# Reshaping a nanobody against a HicB antitoxin

The target is a HicB family antitoxin from an unclassified *Limosilactobacillus*, part of a type II toxin-antitoxin system. The sequence used may be just one domain of the protein.

Target sequence: MTKVKYAALLEHKDGEYQLTFPDVLDASARGETKDDALENAKLALAITLNDMITHYESLPQARSLADLQRRYGGKEIINVEVDLDAY

The site brings together the target's N-terminal strand, a helix and the long loop after it, and its C-terminal end. The binder is a 121-residue nanobody, numbered sequentially along its chain rather than by an antibody scheme.

Starting nanobody: QVQLVESGGGLVQAGGSLRLSCAASGYTSSTVLYGWFRQAPGKEREGVAAMTASGGRKLYADSVKGRFTISRDKGKNTVYLQMDSLKPEDTATYYCAANDLSGSSSGWNHWGQGTQVTVSS

The predicted pose of the binder on its target:
Amino acid sequence: MTKVKYAALLEHKDGEYQLTFPDVLDASARGETKDDALENAKLALAITLNDMITHYESLPQARSLADLQRRYGGKEIINVEVDLDAY
Amino acid sequence: QVQLVESGGGLVQAGGSLRLSCAASGYTSSTVLYGWFRQAPGKEREGVAAMTASGGRKLYADSVKGRFTISRDKGKNTVYLQMDSLKPEDTATYYCAANDLSGSSSGWNHWGQGTQVTVSS
Repeated sequence: MTKVKYAALLEHKDGEYQLTFPDVLDASARGETKDDALENAKLALAITLNDMITHYESLPQARSLADLQRRYGGKEIINVEVDLDAY
Repeated sequence: QVQLVESGGGLVQAGGSLRLSCAASGYTSSTVLYGWFRQAPGKEREGVAAMTASGGRKLYADSVKGRFTISRDKGKNTVYLQMDSLKPEDTATYYCAANDLSGSSSGWNHWGQGTQVTVSS
């Protein structure tokens, strides 16, 4: 297993949960519940990273939780983990 | 910090084989990909093969599929590129690279010095 972690910002607005990744901008996701949004975010992250790998593109830096909390304080931050070998 | 040193390049006739080696040191769990790139004179550098650090996933450029094999010997901290059925079009400088997610930079952020492969017709 080759696991990677990226932090996501969780928001609840317009009647749904939304997850965005400050370090992986194309991997946003949403869901009616927090669990649905998280599952969708794991898939979106996996698809986005796989596309980068397949095209020999740079995988983005995974900034520390402390850095992201300083920049995005007031939002809930969740680490999302993906296994690169699963794709 | 990841350090990479290539070896094994040389002159070979078309149809021949070479094995490139890349000695890796200073890697951690944040070192998630290893790859081989090549650059021919007057061309852009291109990806040839890559693998996840575990070896659970490998990928190849279409031009080398079935002929080249990337592998890693974890015990020797070495990444290999086995190149079979070589063609003159494979002539290039070959670079080993690593993708480390930590620190202040991203992407393919560690590179070896390169090793020359020349395939004569």

No binding was measured; every structure and outcome here comes from prediction. In each round, a script makes replacements in the working design, the best nanobody so far, and the variant is compared with it.

## Round 1: alanine 53 to glycine, serine 54 to glycine, glycine 56 to serine

In silico, affinity falls far below the starting design's, and the variant has no reliable pose. Within CDR2, Ala53 and Gly56 only graze the target, but Ser54 hydrogen bonds to target Thr2 and Asp85. Losing its hydroxyl may matter, as may the changed loop flexibility. The starting design stays.

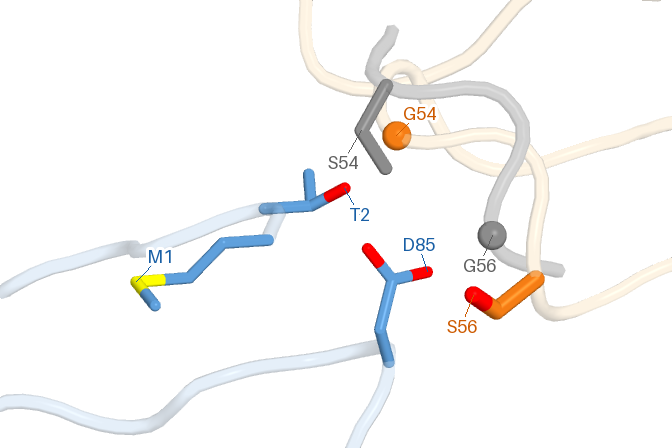
Serine 54 to glycine and glycine 56 to serine near target Met1, Thr2 and Asp85, with old side chains gray, new ones orange and target residues blue. The close-ups each come from a single predicted structure, whose polar contacts are dashed; the text counts only contacts that most of the models share.

## Round 2: valine 32 to phenylalanine, leucine 59 to phenylalanine

This pair is predicted to be highly unfavorable for binding. In the working design, CDR1's Val32 rests against target Thr2, Val4 and Leu84, and CDR2's Leu59 against target Ile53, Thr54 and Tyr56. The variant cannot be placed confidently. One of the rings may crowd the interface, but which is unclear.

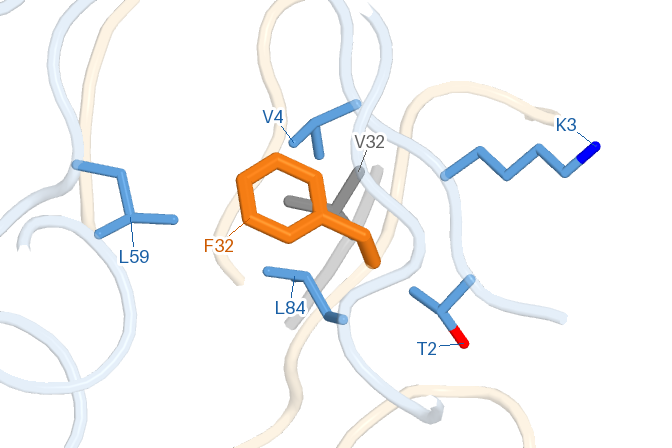
Valine 32 to phenylalanine among target Thr2, Val4 and Leu84.

## Round 3: serine 105 to glycine, tryptophan 108 to tyrosine

Our calculations indicate that these CDR3 replacements favor complex formation. Trp108's hydrogen bond to the target's Tyr56 backbone gives way to Tyr108 packing against target Glu57, with a backbone bond to Ser58. Position 105 skims target Gln61 before and after, though glycine may let the loop bend more easily. Neither replacement can claim the gain alone, and both enter the working design.

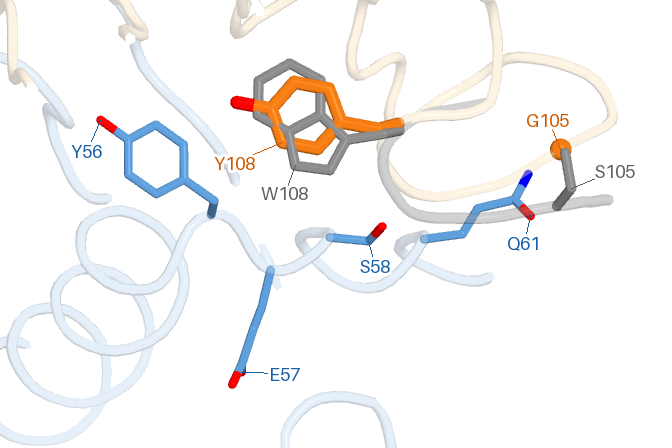
Tryptophan 108 to tyrosine and serine 105 to glycine beside target Tyr56, Glu57, Ser58 and Gln61.

## Round 4: arginine 57 to phenylalanine, glycine 105 to serine

Predicted affinity drops steeply, and no dependable pose remains. CDR2's Arg57 hydrogen bonds to target Asn50 and lies against Tyr87; phenylalanine could pack but cannot make that bond. Since the starting design holds a pose with Ser105, losing the arginine is the likelier cause.

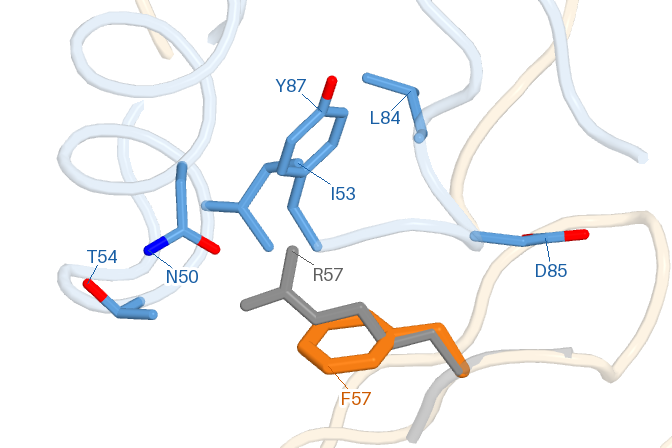
Arginine 57 to phenylalanine, overlaid on the earlier pose near target Asn50 and Tyr87.

## Round 5: glycine 105 to phenylalanine, tyrosine 108 to phenylalanine

The two phenylalanines are computed to be very unfavorable for binding. Phe108 keeps the backbone bond to target Ser58 but loses the packing against Glu57. Phe105 still only brushes target Gln61, so it adds greasy bulk with no apparent return.

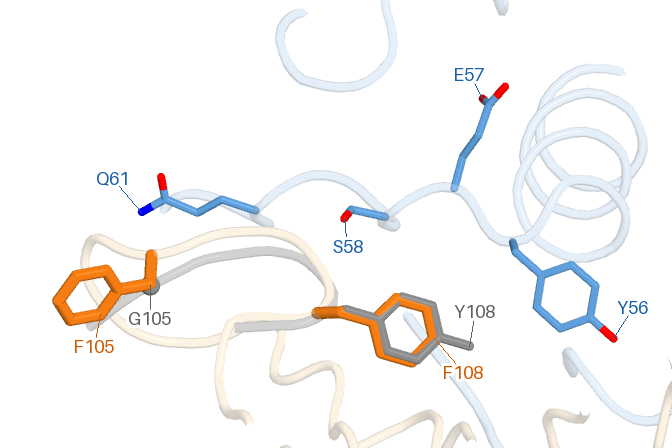
Tyrosine 108 and glycine 105, each to phenylalanine, beside target Glu57, Ser58 and Gln61.

## Round 6: threonine 31 to asparagine, asparagine 99 to glutamine, serine 104 to glycine

The model indicates that this trio favors complex formation. In CDR1, Asn31 bonds to the backbone of target Lys3, where threonine had no lasting contact. In CDR3, Asn99 only packed against target Leu59, while the longer glutamine bonds to the backbone of Glu57 and Leu59 and leans on Ser58.

Gly104 lies lightly against the target, and its neighbors gain backbone bonds: Gly103 to target Ala62, and Gly105 to target Tyr6. Dropping a side chain may let the loop settle closer. Although Val32 and Leu33 lose some packing, all three replacements carry forward, with shared credit.

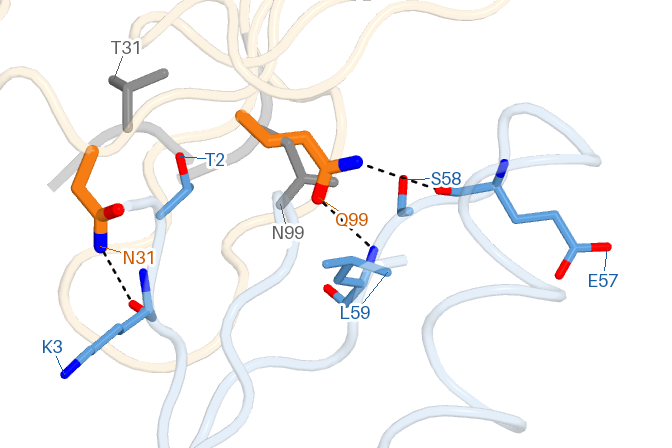
Asparagine 99 to glutamine and threonine 31 to asparagine, with target Lys3, Glu57, Ser58 and Leu59.

## Round 7: arginine 57 to serine, leucine 101 to tyrosine, glycine 104 to aspartate

In silico, affinity declines sharply, leaving no trustworthy pose. Serine is probably too short for Arg57's contacts, tyrosine enlarges the CDR3 side chain resting on target Val4, and aspartate puts a charge where Gly104 approaches the target. Any of these could be responsible.

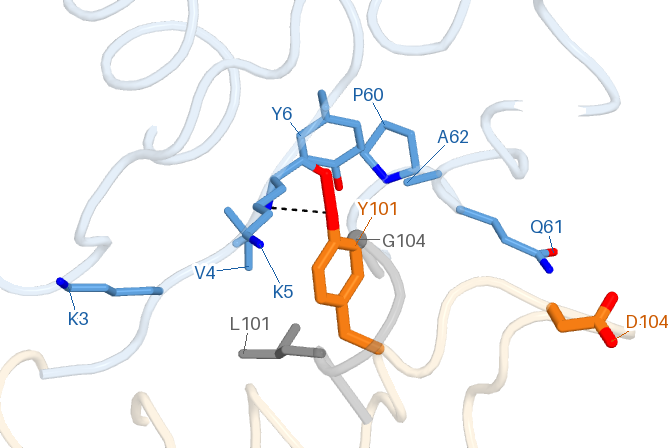
Leucine 101 to tyrosine and glycine 104 to aspartate near target Val4, Tyr6, Pro60 and Ala62.

## Round 8: leucine 59 to tyrosine, glycine 103 to asparagine

These replacements are predicted to be roughly neutral for binding. Tyr59 keeps the packing on target Ile53 and Thr54, adds a hydrogen bond to Asn50, and swaps packing on Tyr56 for a backbone bond. Asn103 retains the backbone pairing with target Ala62 and adds a side-chain bond there. A ring can apparently fit at 59, but the extra bonds bring no net gain, and the working design stays.

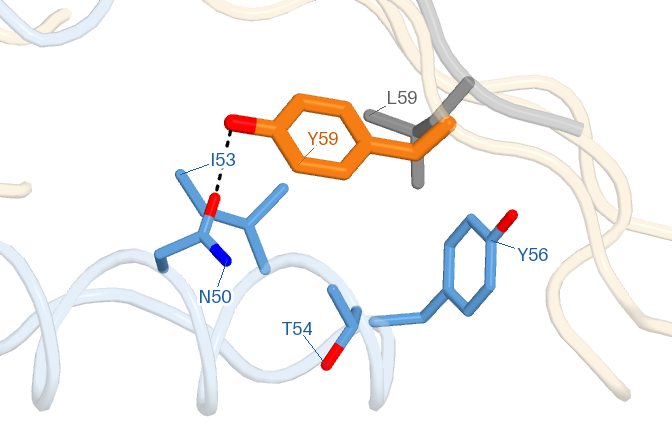
Leucine 59 to tyrosine beside target Asn50, Ile53, Thr54 and Tyr56.

## Round 9: leucine 33 to tryptophan, glycine 105 to leucine

Our calculations indicate that this pair strongly disfavors complex formation, and they yield no convincing pose. In the working design, CDR1's Leu33 touches target Ile53, while Gly105 makes backbone bonds to target Tyr6 and Pro60. Added bulk at either position could push the partners apart.

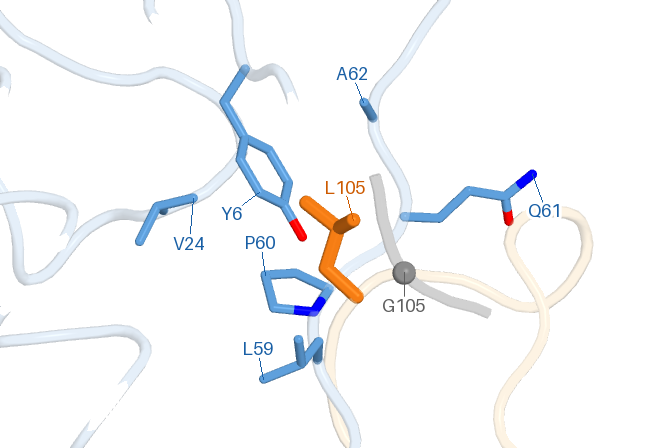
Glycine 105 to leucine, overlaid on the earlier pose near target Tyr6, Pro60 and Gln61.

## Round 10: glycine 103 to alanine, tyrosine 108 to tryptophan

Modelled affinity improves over the working design. The returning tryptophan keeps the backbone bond to target Ser58, bonds to the backbone of Tyr56 and Glu57, and trades packing on Glu57 for Tyr56 and Ser58. That is more than it did at the start, perhaps because CDR3 has changed around it.

Ala103 preserves the pairing with target Ala62 and may steady a glycine-rich loop, while Gly105 gains a backbone bond to target Gln61. Both replacements are kept, their separate effects unknown.

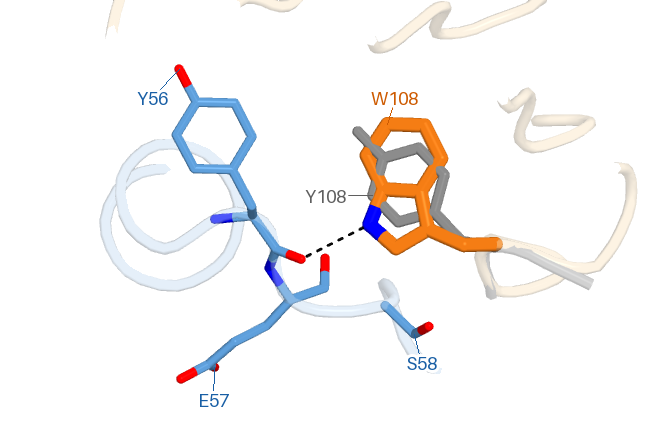
Tyrosine 108 to tryptophan against target Tyr56, Glu57 and Ser58.

## Round 11: tyrosine 34 to phenylalanine, alanine 53 to glycine, leucine 101 to phenylalanine

This set is predicted to be unfavorable for binding. Position 34 in CDR1 has no stable target contact either way, and Gly53 just grazes target Thr2. Phe101 extends leucine's contact with target Val4 to Leu59 and Leu84, but backbone bonds from Ala103 to target Ala62 and from Gly105 to target Tyr6 and Pro60 disappear. The ring may gain its packing by displacing the loop.

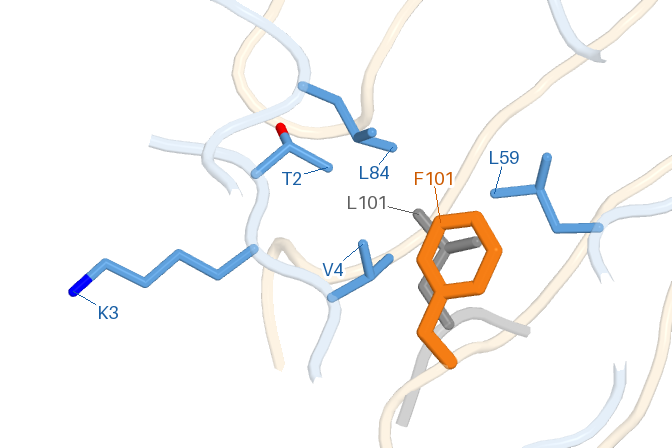
Leucine 101 to phenylalanine among target Val4, Leu59 and Leu84.

## Round 12: tyrosine 34 to phenylalanine, leucine 101 to phenylalanine

The calculations show this pair heavily disfavoring complex formation. Phe101 packs on target Val4 and Leu59, and the nanobody again loses its bonds to target Ala62 and Tyr6. The contacts do not explain why the drop is larger without Gly53.

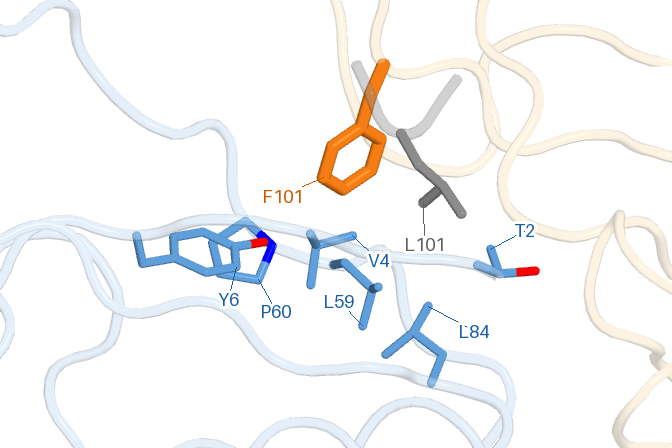
Leucine 101 to phenylalanine near target Val4, Tyr6 and Leu59.

## Round 13: lysine 58 to isoleucine, leucine 101 to phenylalanine

In silico, affinity declines relative to the working design. CDR2's position 58 stays off the interface. Phe101 now meets target Val4, Tyr6 and Ala62, and Val32 gains packing, but Asn31 loses its bond to target Lys3. Ala103's bond to target Ala62 breaks once more, which points toward the recurring phenylalanine.

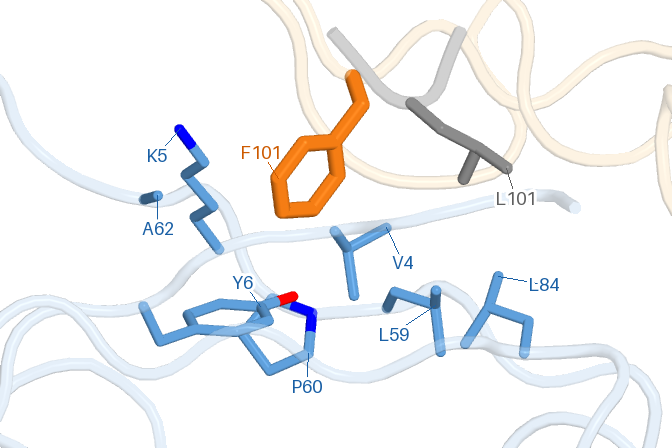
Leucine 101 to phenylalanine beside target Val4, Tyr6 and Ala62.

## Round 14: tyrosine 34 to phenylalanine, alanine 53 to glycine

Together these are computed to be unfavorable for binding. Phe34 makes no steady contact, Gly53 skims target Thr2, and Ser54 even gains a backbone bond to that threonine. The contacts offer no explanation, but the result shows that Phe101 need not be the only liability in round 11.

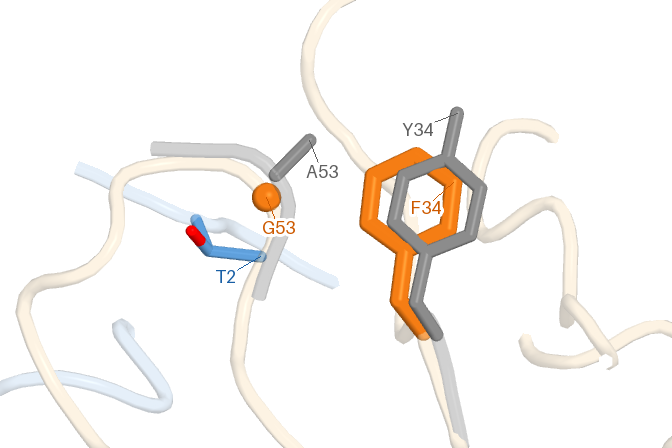
Alanine 53 to glycine and tyrosine 34 to phenylalanine, with target Thr2.

## Round 15: threonine 52 to glutamine, glycine 104 to methionine

Our calculations indicate that complex formation is strongly disfavored. In CDR2, Gln52 keeps threonine's packing on target Thr2 and bond to Asp85, and adds a bond to Thr2. Met104, however, loses glycine's light contacts, and Arg57 slips off target Tyr87. Extra bulk may be shifting the fit.

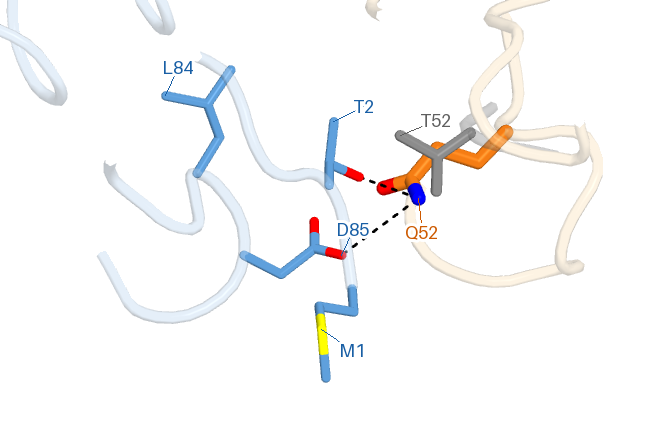
Threonine 52 to glutamine near target Thr2 and Asp85.

## Round 16: serine 54 to asparagine, leucine 101 to tryptophan, glycine 104 to leucine

Predicted affinity falls far short of the working design's. Asn54 bonds to target Met1 and Thr2 but gives up Asp85. Trp101 spreads over target Val4, Tyr6 and Ala62, while Leu104 only brushes Gln61. The bonds to target Lys3 and Ala62 are lost, again suggesting that large side chains unseat CDR3.

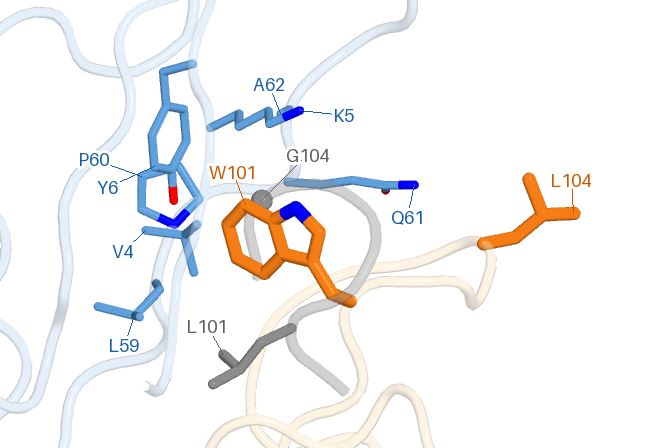
Leucine 101 to tryptophan and glycine 104 to leucine near target Val4, Tyr6, Gln61 and Ala62.

## Round 17: threonine 52 to leucine, tryptophan 108 to tyrosine

This pair is expected to be unfavorable for binding. Leu52 still packs on target Thr2 but has no hydroxyl for Asp85. Tyr108 loses tryptophan's bonds to the backbone of target Tyr56 and Glu57, and CDR3's pairing with Gln61 and Ala62 also goes. Either replacement could contribute.

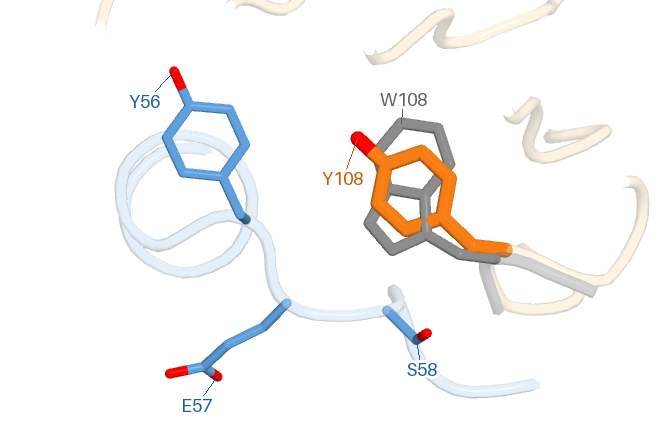
Tryptophan 108 to tyrosine beside target Tyr56, Glu57 and Ser58.

## Round 18: alanine 50 to tyrosine, arginine 57 to leucine, glutamine 99 to tryptophan

The model finds complex formation greatly disfavored, with no credible pose. CDR2's small Ala50 sits against target Tyr56, where another ring may not fit. Leucine cannot supply Arg57's bonds to target Asn50 and the Leu84 backbone, and tryptophan is unlikely to reproduce Gln99's bonds to the target loop.

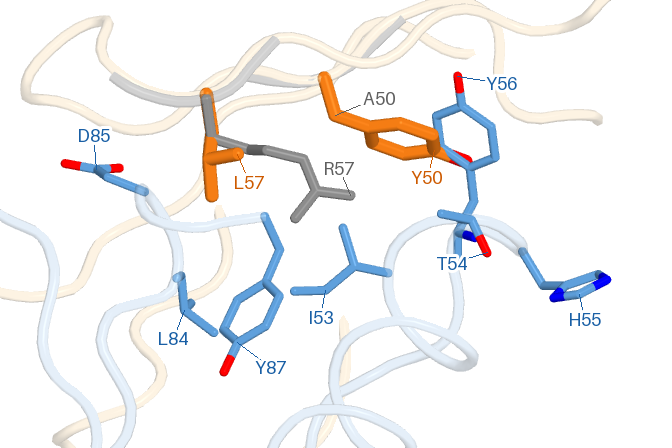
Arginine 57 to leucine and alanine 50 to tyrosine, overlaid on the earlier pose near target Tyr56, Leu84 and Tyr87.

## Round 19: arginine 57 to proline, glycine 105 to aspartate

In silico, affinity drops dramatically, and the pose becomes uncertain. Proline removes Arg57's hydrogen-bonding side chain and constrains CDR2. Aspartate adds charge and bulk where Gly105's backbone meets target Tyr6, Pro60 and Gln61. Either could disrupt the complex.

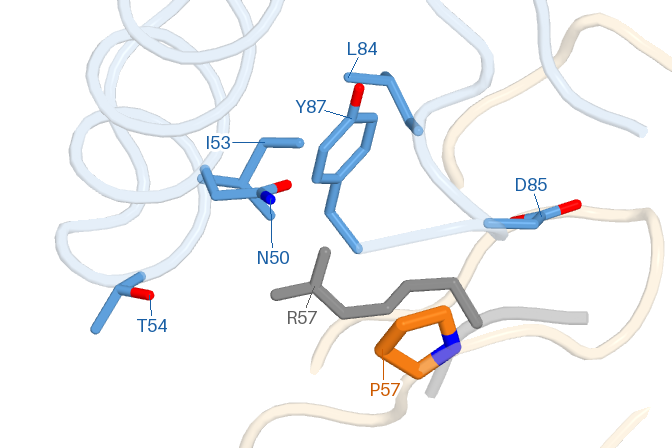
Arginine 57 to proline near target Asn50, Leu84 and Tyr87.

## The final design

The best design is the one from round 10, with a confidently modelled interface and far better predicted binding than the start. It carries threonine 31 to asparagine, asparagine 99 to glutamine, glycine 103 to alanine, and serines 104 and 105 to glycine. Position 108 ends as it began, as tryptophan.

Final nanobody: QVQLVESGGGLVQAGGSLRLSCAASGYTSSNVLYGWFRQAPGKEREGVAAMTASGGRKLYADSVKGRFTISRDKGKNTVYLQMDSLKPEDTATYYCAAQDLSAGGSGWNHWGQGTQVTVSS

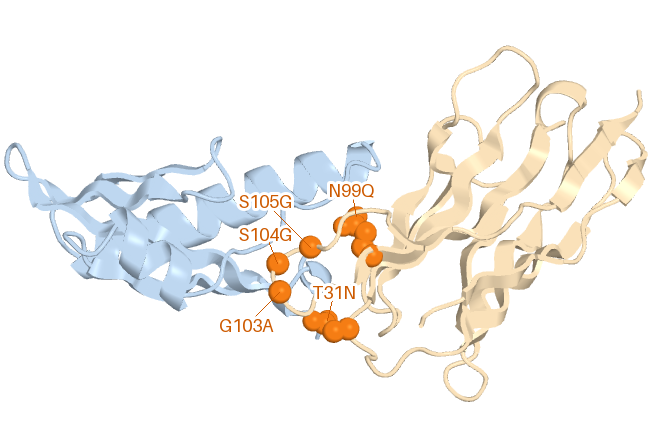
The final complex, with the target pale blue, the nanobody pale orange and side chains that differ from the start as orange spheres.

## What this target wants

The predictions favor a binder that hydrogen bonds to the backbone of the target's loop from Tyr56 to Ala62. The nanobody does this with a long amide at 99, tryptophan at 108, and the main chain of small residues at 103 and 105, with glycine between them. Its Phe37, Ala50 and Leu59 pack around target Tyr56, which also makes backbone bonds with framework residues 48, 49 and 61.

Elsewhere, the favored designs keep small hydroxyl side chains at 52 and 54 for target Thr2 and Asp85, and arginine at 57 for target Asn50, Leu84 and Tyr87. Asparagine at 31 reaches target Lys3, and leucine at 101 covers target Val4.

The predictions argue against replacing Arg57, putting an aromatic ring at 101, or adding bulk or charge at 104 and 105. Every replacement was tested alongside others, so these preferences are inferences. Across the rounds, extra side-chain packing is not predicted to pay when CDR3's backbone bonds are lost.